A binder for this site on the VapC ribonuclease from Thermoprotei has to satisfy a chemically mixed surface. Hydrophobic side chains that favor burial lie among acidic, basic and polar groups, which give up water readily only when offered a suitable partner.

The target sequence is: MIYIDSNAIIYLLHDIKPKSDLVIKYMAEHDEIFTSLRTIEEVSYILVRVKASQQYGARGVHDVRRVIDKHGLNFVLNDLIALRKLVNENNILVLNDTATIDEIHETMTSYKLLPGDAIIALTCKHYGISTILTFDSDFKRVPWLKVIP

The starting 63-residue minibinder is: MTKKERIEGVNELYRRGLANADSKEEMDIVVDGIEQILLDMTLAEAEQVFRDYLEKNGLKLAD

Backbone model:
Amino acid sequence: MIYIDSNAIIYLLHDIKPKSDLVIKYMAEHDEIFTSLRTIEEVSYILVRVKASQQYGARGVHDVRRVIDKHGLNFVLNDLIALRKLVNENNILVLNDTATIDEIHETMTSYKLLPGDAIIALTCKHYGISTILTFDSDFKRVPWLKVIP
Amino acid sequence: MTKKERIEGVNELYRRGLANADSKEEMDIVVDGIEQILLDMTLAEAEQVFRDYLEKNGLKLAD
């Protein structure tokens, strides 16, 4: 069982070599691949920001909201579809976030994590997932996680 | 060049930025850098603006 983090998904989605090849290798070495709604939100927001910038010149969250209000989300639909296809084709299971407020804040302070990373670490803990596929070294502070690569 | 060709060129700059990003923070810097590119820039101007932004923030644009 492994959990795949947002940066690993981004490398895979955009085929950023050689890191995408490394992600594929580790995914092939494990029977079950997990992510969560927290990670899906992180990837989806990056896709929205990049496409709003490329198509409409959006700069920052205010502009992104203005672009969506005016044009809807058609500009990013192909990228969102590609993300869903990647998840489905690789049999990646998307978990719900399970952390409580107290657990999140304790994990943040104990292991020097931003809230999103604390939520991810706690999702792994609650589902018994002990290996995370990420390029962030911050997860090395988490005692129940082995970081790959 | 067409709007489509320009978008594809900027997307190639994005991919080159991601190649050297090794964390969520560095990926965020790459996306912030893409947001510095104006719609009326040539691809040469876009590349220089993007490169300068990445270097200012401790990243290198891949060749």
């Amino acid at each position: 069982m492994i959990y795949i983090d947002s940066n690993a998904i981004i490398y895979l989605l955009h085929d950023i070599k050689p890191k995408s090849d490394l992600v594929i290798k580790y995914m092939a070495e494990h029977d079950e691949i997990f992510t969560s709604l927290r990670t899906i939100e992180e990837v989806s927001y990056i896709l929205v920001r990049v496409k709003a910038s490329q198509q409409y010149g959006a700069r920052g969250v205010h502009d992104v909201r203005r672009v969506i209000d005016k044009h809807g989300l058609n500009f990013v639909l192909n990228d969102l579809i590609a993300l869903r296809k990647l998840v489905n084709e690789n049999n990646i299971l998307v978990l719900n976030d399970t952390a409580t407020i107290d657990e999140i804040h304790e994990t943040m302070t104990s292991y020097k994590l931003l809230p999103g990373d604390a939520i991810i670490a706690l999702t792994c803990k609650h589902y018994g997932i002990s290996t995370i596929l990420t390029f962030d070294s911050d997860f090395k502070r988490v005692p129940w996680l082995k970081v790959i690569p | 060049m067409t709007k489509k060709e320009r978008i594809e060129g900027v997307n190639e700059l994005y991919r080159r930025g991601l190649a050297n990003a090794d964390s969520k923070e560095e990926m965020d810097i790459v996306v912030d850098g893409i947001e510095q590119i104006l719609l009326d820039m040539t691809l040469a101007e876009a590349e220089q603006v993007f490169r300068d932004y990445l270097e200012k923030n401790g990243l290198k644009l891949a060749d």

All structures and outcomes here are computed, so read every binding effect as a prediction. The binder meets the target through its first two helices and the loop after each. Each design mutates the incumbent, the best binder so far, and is compared with it.

Is the L38E variant worth pursuing for binding?

Result: Yes, it is predicted to bind better and becomes the incumbent. In the loop after helix 2, Leu38 only grazes target Arg59. Glutamate forms a salt bridge with it, probably the source of the gain.

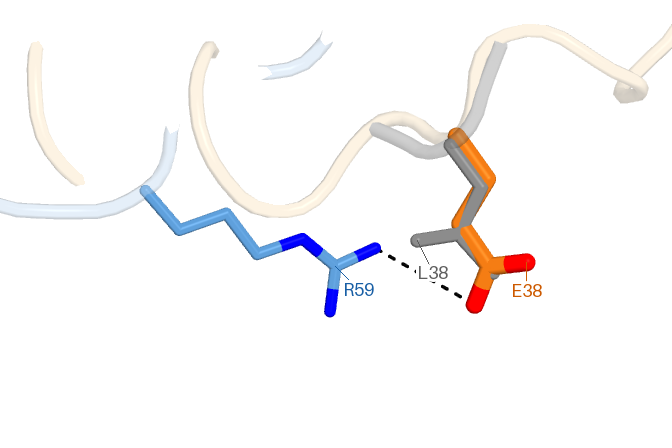
L38E beside Arg59, with the old side chain gray, the new one orange and target residues blue. Throughout, dashed lines are the polar contacts of just the one model drawn; the text goes by what most predictions agree on, which may be fewer bonds.

Do R6W and D22N leave binding unchanged?

Result: Yes, the prediction is about the same, and neither is kept. In helix 1, Arg6 has no steady contact, and tryptophan merely brushes target Gln54. Between the helices, Asn22 replaces aspartate's salt bridge to target Lys19 with a hydrogen bond, suggesting that this charge is dispensable.

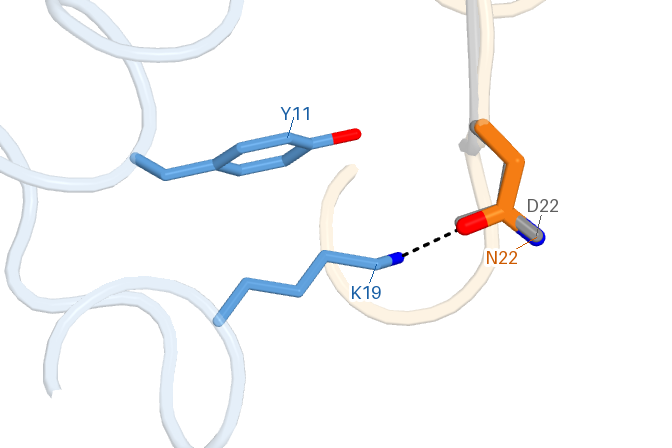
D22N with target Tyr11 and Lys19.

With V10N and A19V, does the binder still hold onto the target as well as before?

Result: Yes, and even better in the model, so both mutations in helix 1 are kept. Position 10 still only skims target Gln54. Val19 retains alanine's backbone hydrogen bond to target Lys19 and adds hydrophobic packing against target Ile16. Binder Tyr14 and Leu18 gain hydrogen bonds, while Lys24 loses three salt bridges. Neither mutation can take sole credit.

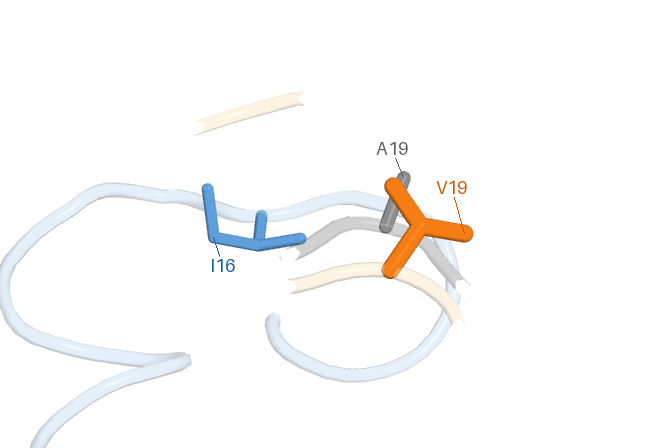
A19V beside target Ile16.

Is a variant combining I7A, Y14L and V19R worth pursuing?

Result: No, predicted binding is far worse, and the incumbent stays. Ala7 loses isoleucine's packing on target Gln54 and Gln55. Leu14 still meets target Val50 but gives up tyrosine's packing and hydrogen bond with target His14. Arg19 preserves valine's contacts, so suspicion falls on the two smaller side chains.

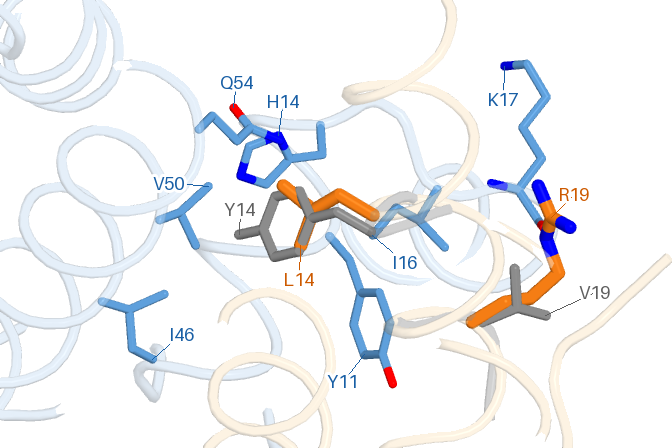
Y14L and V19R with target His14, Ile16 and Val50.

Do E25Q and E35H, both in helix 2, leave binding unchanged?

Result: Yes, computed binding is about the same, and neither is kept. Gln25 removes a negative charge near target Asp117 and Asp136. His35 exchanges glutamate's salt bridge to target Arg49 for additional packing and hydrogen bonds to the backbone, and binder Asp32 also loses its bridge to that arginine. Gains and losses may cancel.

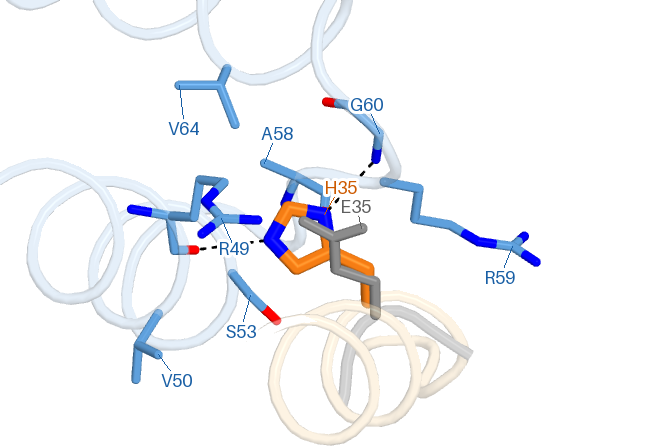
E35H among target Arg49, Ala58, Arg59 and Gly60.

Does the E38P variant hold on as well as the incumbent?

Result: No, it is predicted to hold on less well and is dropped. Proline loses the salt bridge and hardly reaches target Arg59. Both uncharged residues tried here fare worse than glutamate, which supports charge pairing as the explanation.

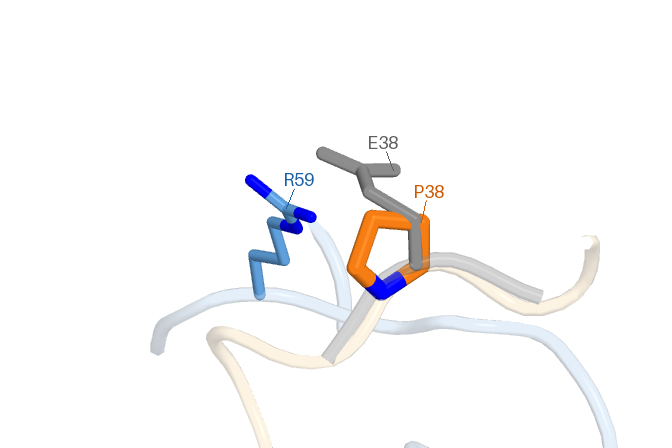
E38P beside target Arg59.

Is a design with R6W, D22N and E25R worth pursuing?

Result: Yes, it is expected to bind better, and all three enter the incumbent. Trp6 gives up arginine's hydrogen bond to the backbone of target Gln54, while Asn22 again trades a salt bridge for a hydrogen bond. Glu25 sits near target Asp117 and Asp136, whereas Arg25 forms a salt bridge with target Asp138. Replacing repulsion with attraction is the likeliest benefit, since the other two mutations were neutral together, although in an earlier incumbent.

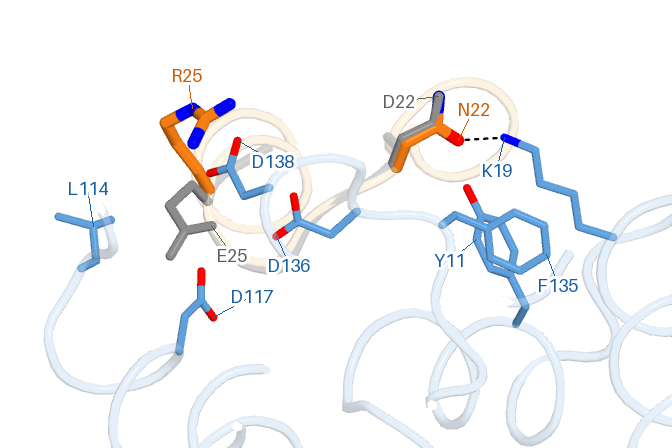
D22N and E25R with target Lys19, Asp117, Asp136 and Asp138.

Do I7Y, N11T and M27H leave binding unchanged?

Result: No, modeled binding goes down, and the incumbent stays. In helix 1, Tyr7 adds hydrogen bonds to target Lys51 and Gln54, and Thr11 keeps asparagine's bond to Gln54. In helix 2, His27 bonds to target Tyr11 but loses methionine's packing on target Ser6 and Ile46. Binder Lys3, Tyr14 and Leu18 lose hydrogen bonds, so the new polar contacts may come at the expense of overall fit.

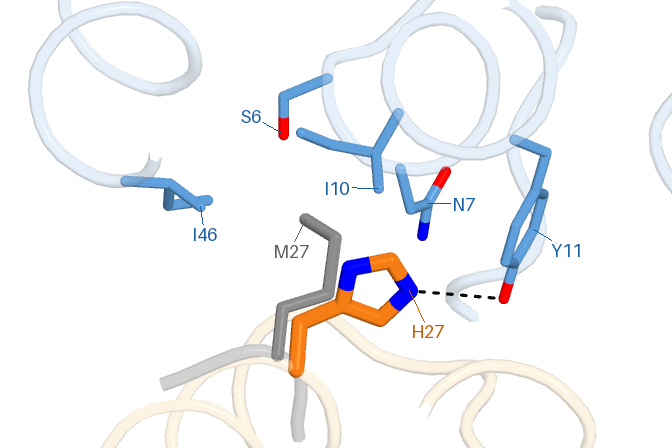
M27H with target Ser6, Asn7, Ile10, Tyr11 and Ile46.

With R15Y and L18R in helix 1, does the binder hold on as well as before?

Result: No, its predicted hold is far weaker, and both are discarded. Tyr15, like arginine, contacts target His14 and Ile16. Arg18 loses leucine's packing on that histidine and puts a charge against hydrophobic target Ile10 and Ile16, a plausible penalty. Binder Tyr14 also loses contact with the histidine.

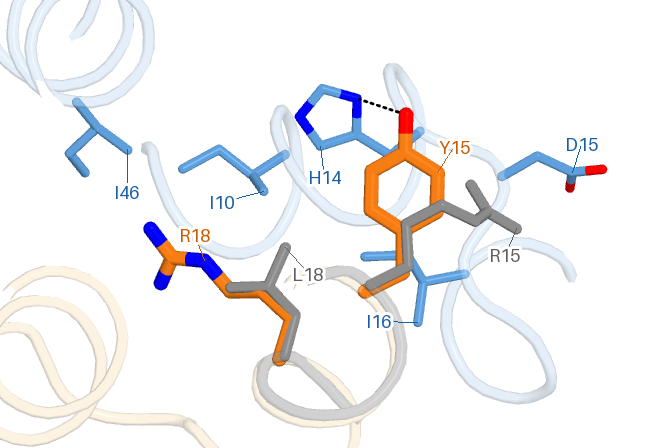
R15Y and L18R with target Ile10, His14 and Ile16.

Is the N11Q, R25A and Q36F variant worth pursuing?

Result: No, it is predicted to bind worse and is set aside. Gln11 keeps the hydrogen bond to target Gln54. In helix 2, Gln36 scarcely meets target Arg59, while Phe36 bonds to it through the backbone. Ala25 forfeits the salt bridge to target Asp138, the most evident loss, though its effect is not isolated.

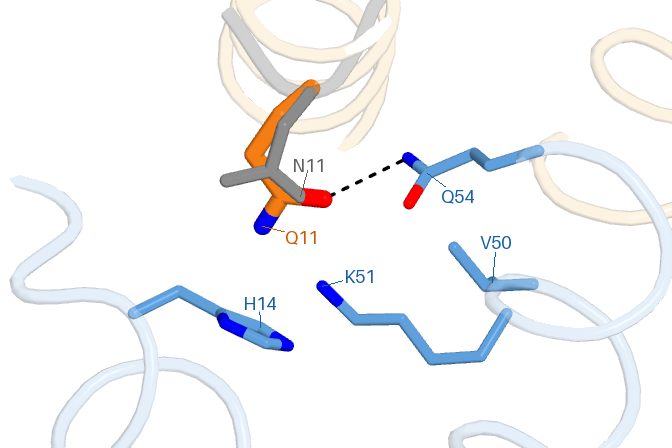
N11Q with target His14, Val50, Lys51 and Gln54.

Do D28P and E35R leave binding unchanged?

Result: No, predicted binding falls sharply, and the incumbent stays. The model finds no reliable bound arrangement, so the new contacts are unknown. Both original acids pair with target Arg49. Proline may distort helix 2, and Arg35 would bring positive charge toward target Arg49 and Arg59.

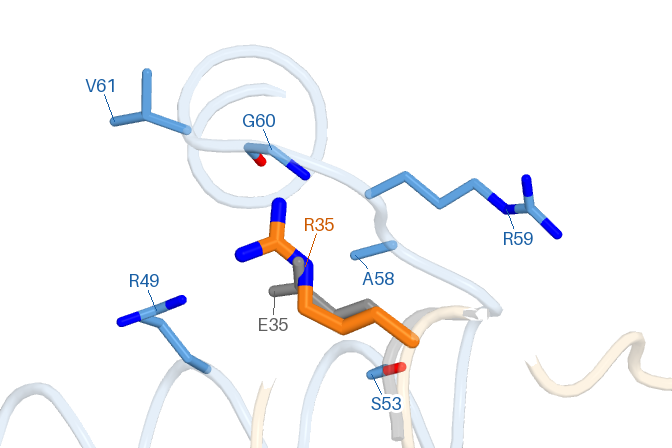
E35R near target Arg49, Arg59 and Gly60.

With N10V, Y14L and V19A, does the binder hold on as well as before?

Result: No, it holds on far less well in the model, and none is kept. Val10 loses the hydrogen bond that the incumbent's Asn10 now makes to target Gln54, and Ala19 loses the packing on target Ile16. Leu14 again fails to engage target His14. Both designs containing Y14L fare badly, though each carries other mutations.

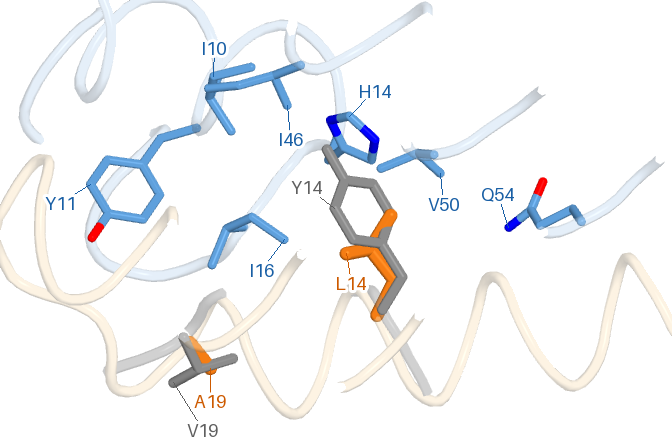
Y14L and V19A with target His14, Ile16 and Val50.

Is a design with K24N and M27R in helix 2 worth pursuing?

Result: No, it is expected to bind far worse and is dropped. Asn24 swaps lysine's packing on target Glu42 and Ile46 for hydrogen bonds to target Ser6, Asn7 and Asp136. Arg27 pairs with target Glu42 but loses methionine's packing on target Asn7 and Ile10. Binder Asn22 and Asp28 lose contacts too. The new polar bonds may not repay the cost of shedding water.

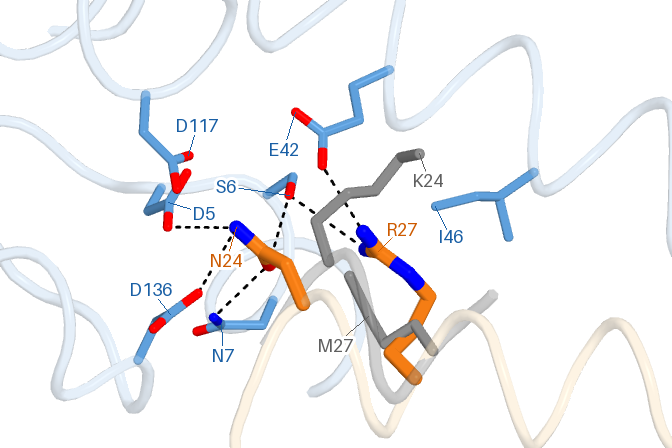
K24N and M27R with target Ser6, Asn7, Glu42, Ile46 and Asp136.

Do K3T, I7A and V31Y leave binding unchanged?

Result: No, computed binding drops steeply, and the incumbent stays. Early in helix 1, Thr3 loses lysine's hydrogen bond to the backbone of target Gln55, and Ala7 loses the packing on target Gln54. In helix 2, Tyr31 extends valine's contact with target Arg49 to Ile46 and Val50. Its bulk may displace binder Leu18, which loses packing.

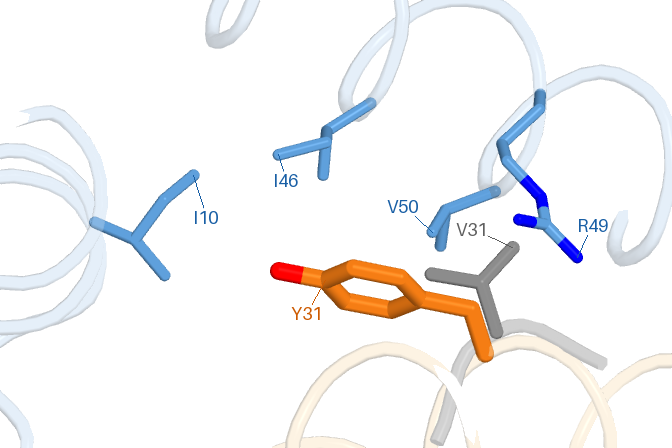
V31Y with target Ile10, Ile46, Arg49 and Val50.

With I7Y, A21W and K24S, does the binder hold on as well as before?

Result: No, the predicted hold is much weaker, and none is kept. Tyr7 still packs on target Gln54. In the loop between the helices, Trp21 loses alanine's backbone hydrogen bond to target Tyr11, perhaps because the ring has too little room. Ser24 bonds to target Asp136 but loses lysine's packing.

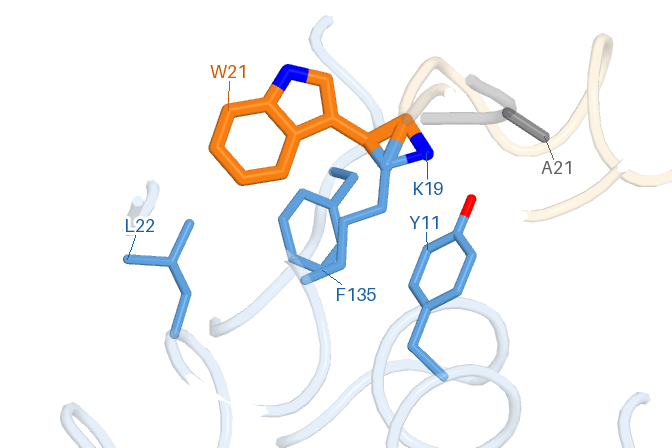
A21W near target Tyr11, Lys19 and Phe135, with the old binder laid onto the new pose.

Is the V19I, A21Q and Q36L variant worth pursuing?

Result: No, predicted binding is far worse, so it is dropped. No dependable complex emerges to explain why. Val19 and Ala21 normally make backbone hydrogen bonds to target Lys19 and Tyr11, which larger side chains might disturb. Gln36 has little contact to lose.

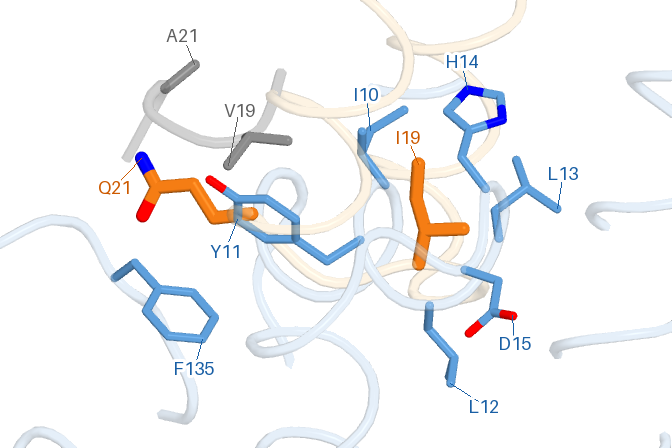
V19I and A21Q near target Tyr11, His14 and Phe135, with the variant laid onto the earlier pose.

Do N22D, M27L and D32S leave binding unchanged?

Result: No, modeled binding goes far down, with no trustworthy placement of the binder, and the incumbent stays. Earlier incumbents tolerate Asp22, which points toward helix 2. There, branched leucine may fit poorly where methionine lies against target Ile10 and Ile46, and serine cannot replace aspartate's salt bridge to target Arg49.

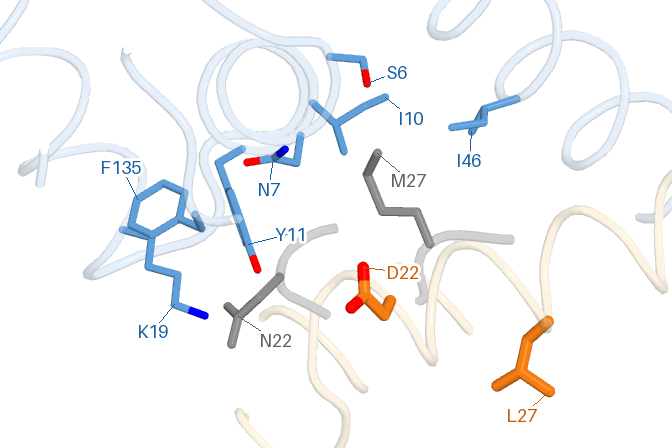
N22D and M27L near target Ile10, Lys19 and Ile46, with the variant laid onto the earlier pose.

Does the W6E variant hold on as well as the incumbent?

Result: No, it is predicted to hold on far less well and is discarded. Trp6 only brushes target Gln54 and Glu6 has no steady contact, so local contacts do not explain so large a loss. Binder Asn10 and Asn22 lose hydrogen bonds, suggesting an indirect effect on how the binder sits.

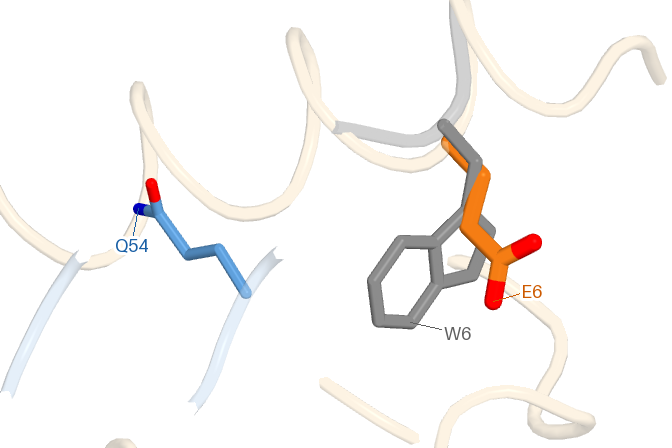
W6E near target Gln54.

Is a design with K24A and I34N worth pursuing?

Result: No, it is expected to bind far worse and is dropped. Its bound position is too uncertain to show contacts. Alanine lacks lysine's reach toward target Glu42 and Ile46. Ile34 bonds to target Ser53 through its backbone, so asparagine might act by unsettling helix 2.

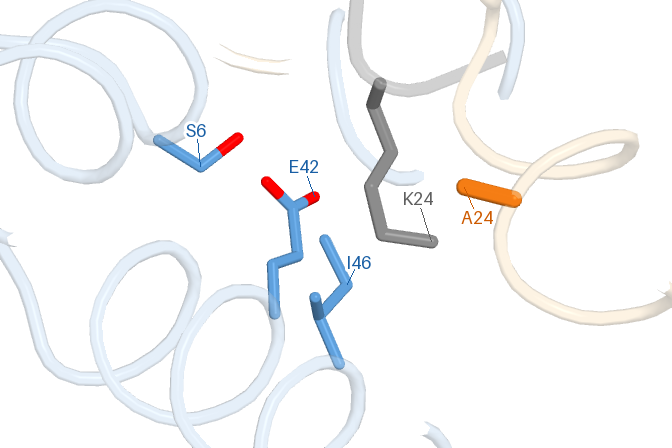
K24A near target Ser6, Glu42 and Ile46, with the variant laid onto the earlier pose.

The best design overall carries R6W, V10N, A19V, D22N, E25R and L38E. It is predicted to bind far better than the start, with a confidently modeled interface.

Its sequence is: MTKKEWIEGNNELYRRGLVNANSKREMDIVVDGIEQIELDMTLAEAEQVFRDYLEKNGLKLAD

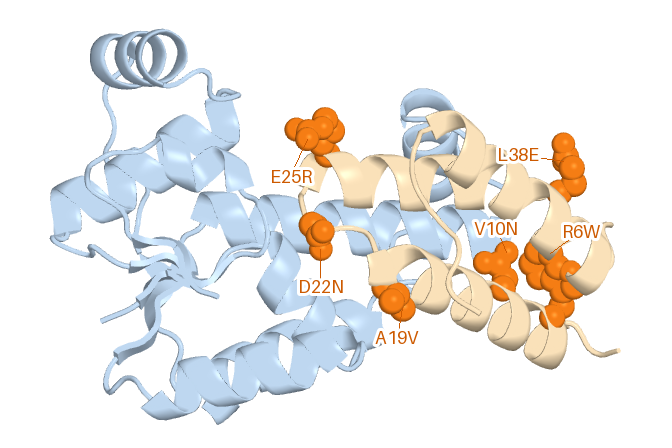
The final complex, with the target pale blue, the binder pale orange and side chains that differ from the start as orange spheres.

For this target, the predictions favor a packed center with matched charges around it, although most positions were tested only in combination. Binder Tyr14, Leu18, Val19 and Met27 supply aromatic and hydrophobic surface against target Ile10, His14, Ile16, Ile46 and Val50. Target Gln54 is met by packing from Ile7 and hydrogen bonds from the amides at 10 and 11. Acids at binder positions 28, 32, 35 and 38 suit target Arg49 and Arg59, with the clearest evidence at 38. Arginine at 25 suits the acidic patch around target Asp138, alongside a small residue at 21 and a long lysine at 24.

The predictions disfavor arginine at 18 or 27, shorter side chains at 7, 14 or 24, bulk at 21, proline at 28 or 38, and glutamate at 6. They also caution against trading packing for polar bonds: salt bridges from Lys24 to the target's acids reappear in several designs that are predicted to bind worse.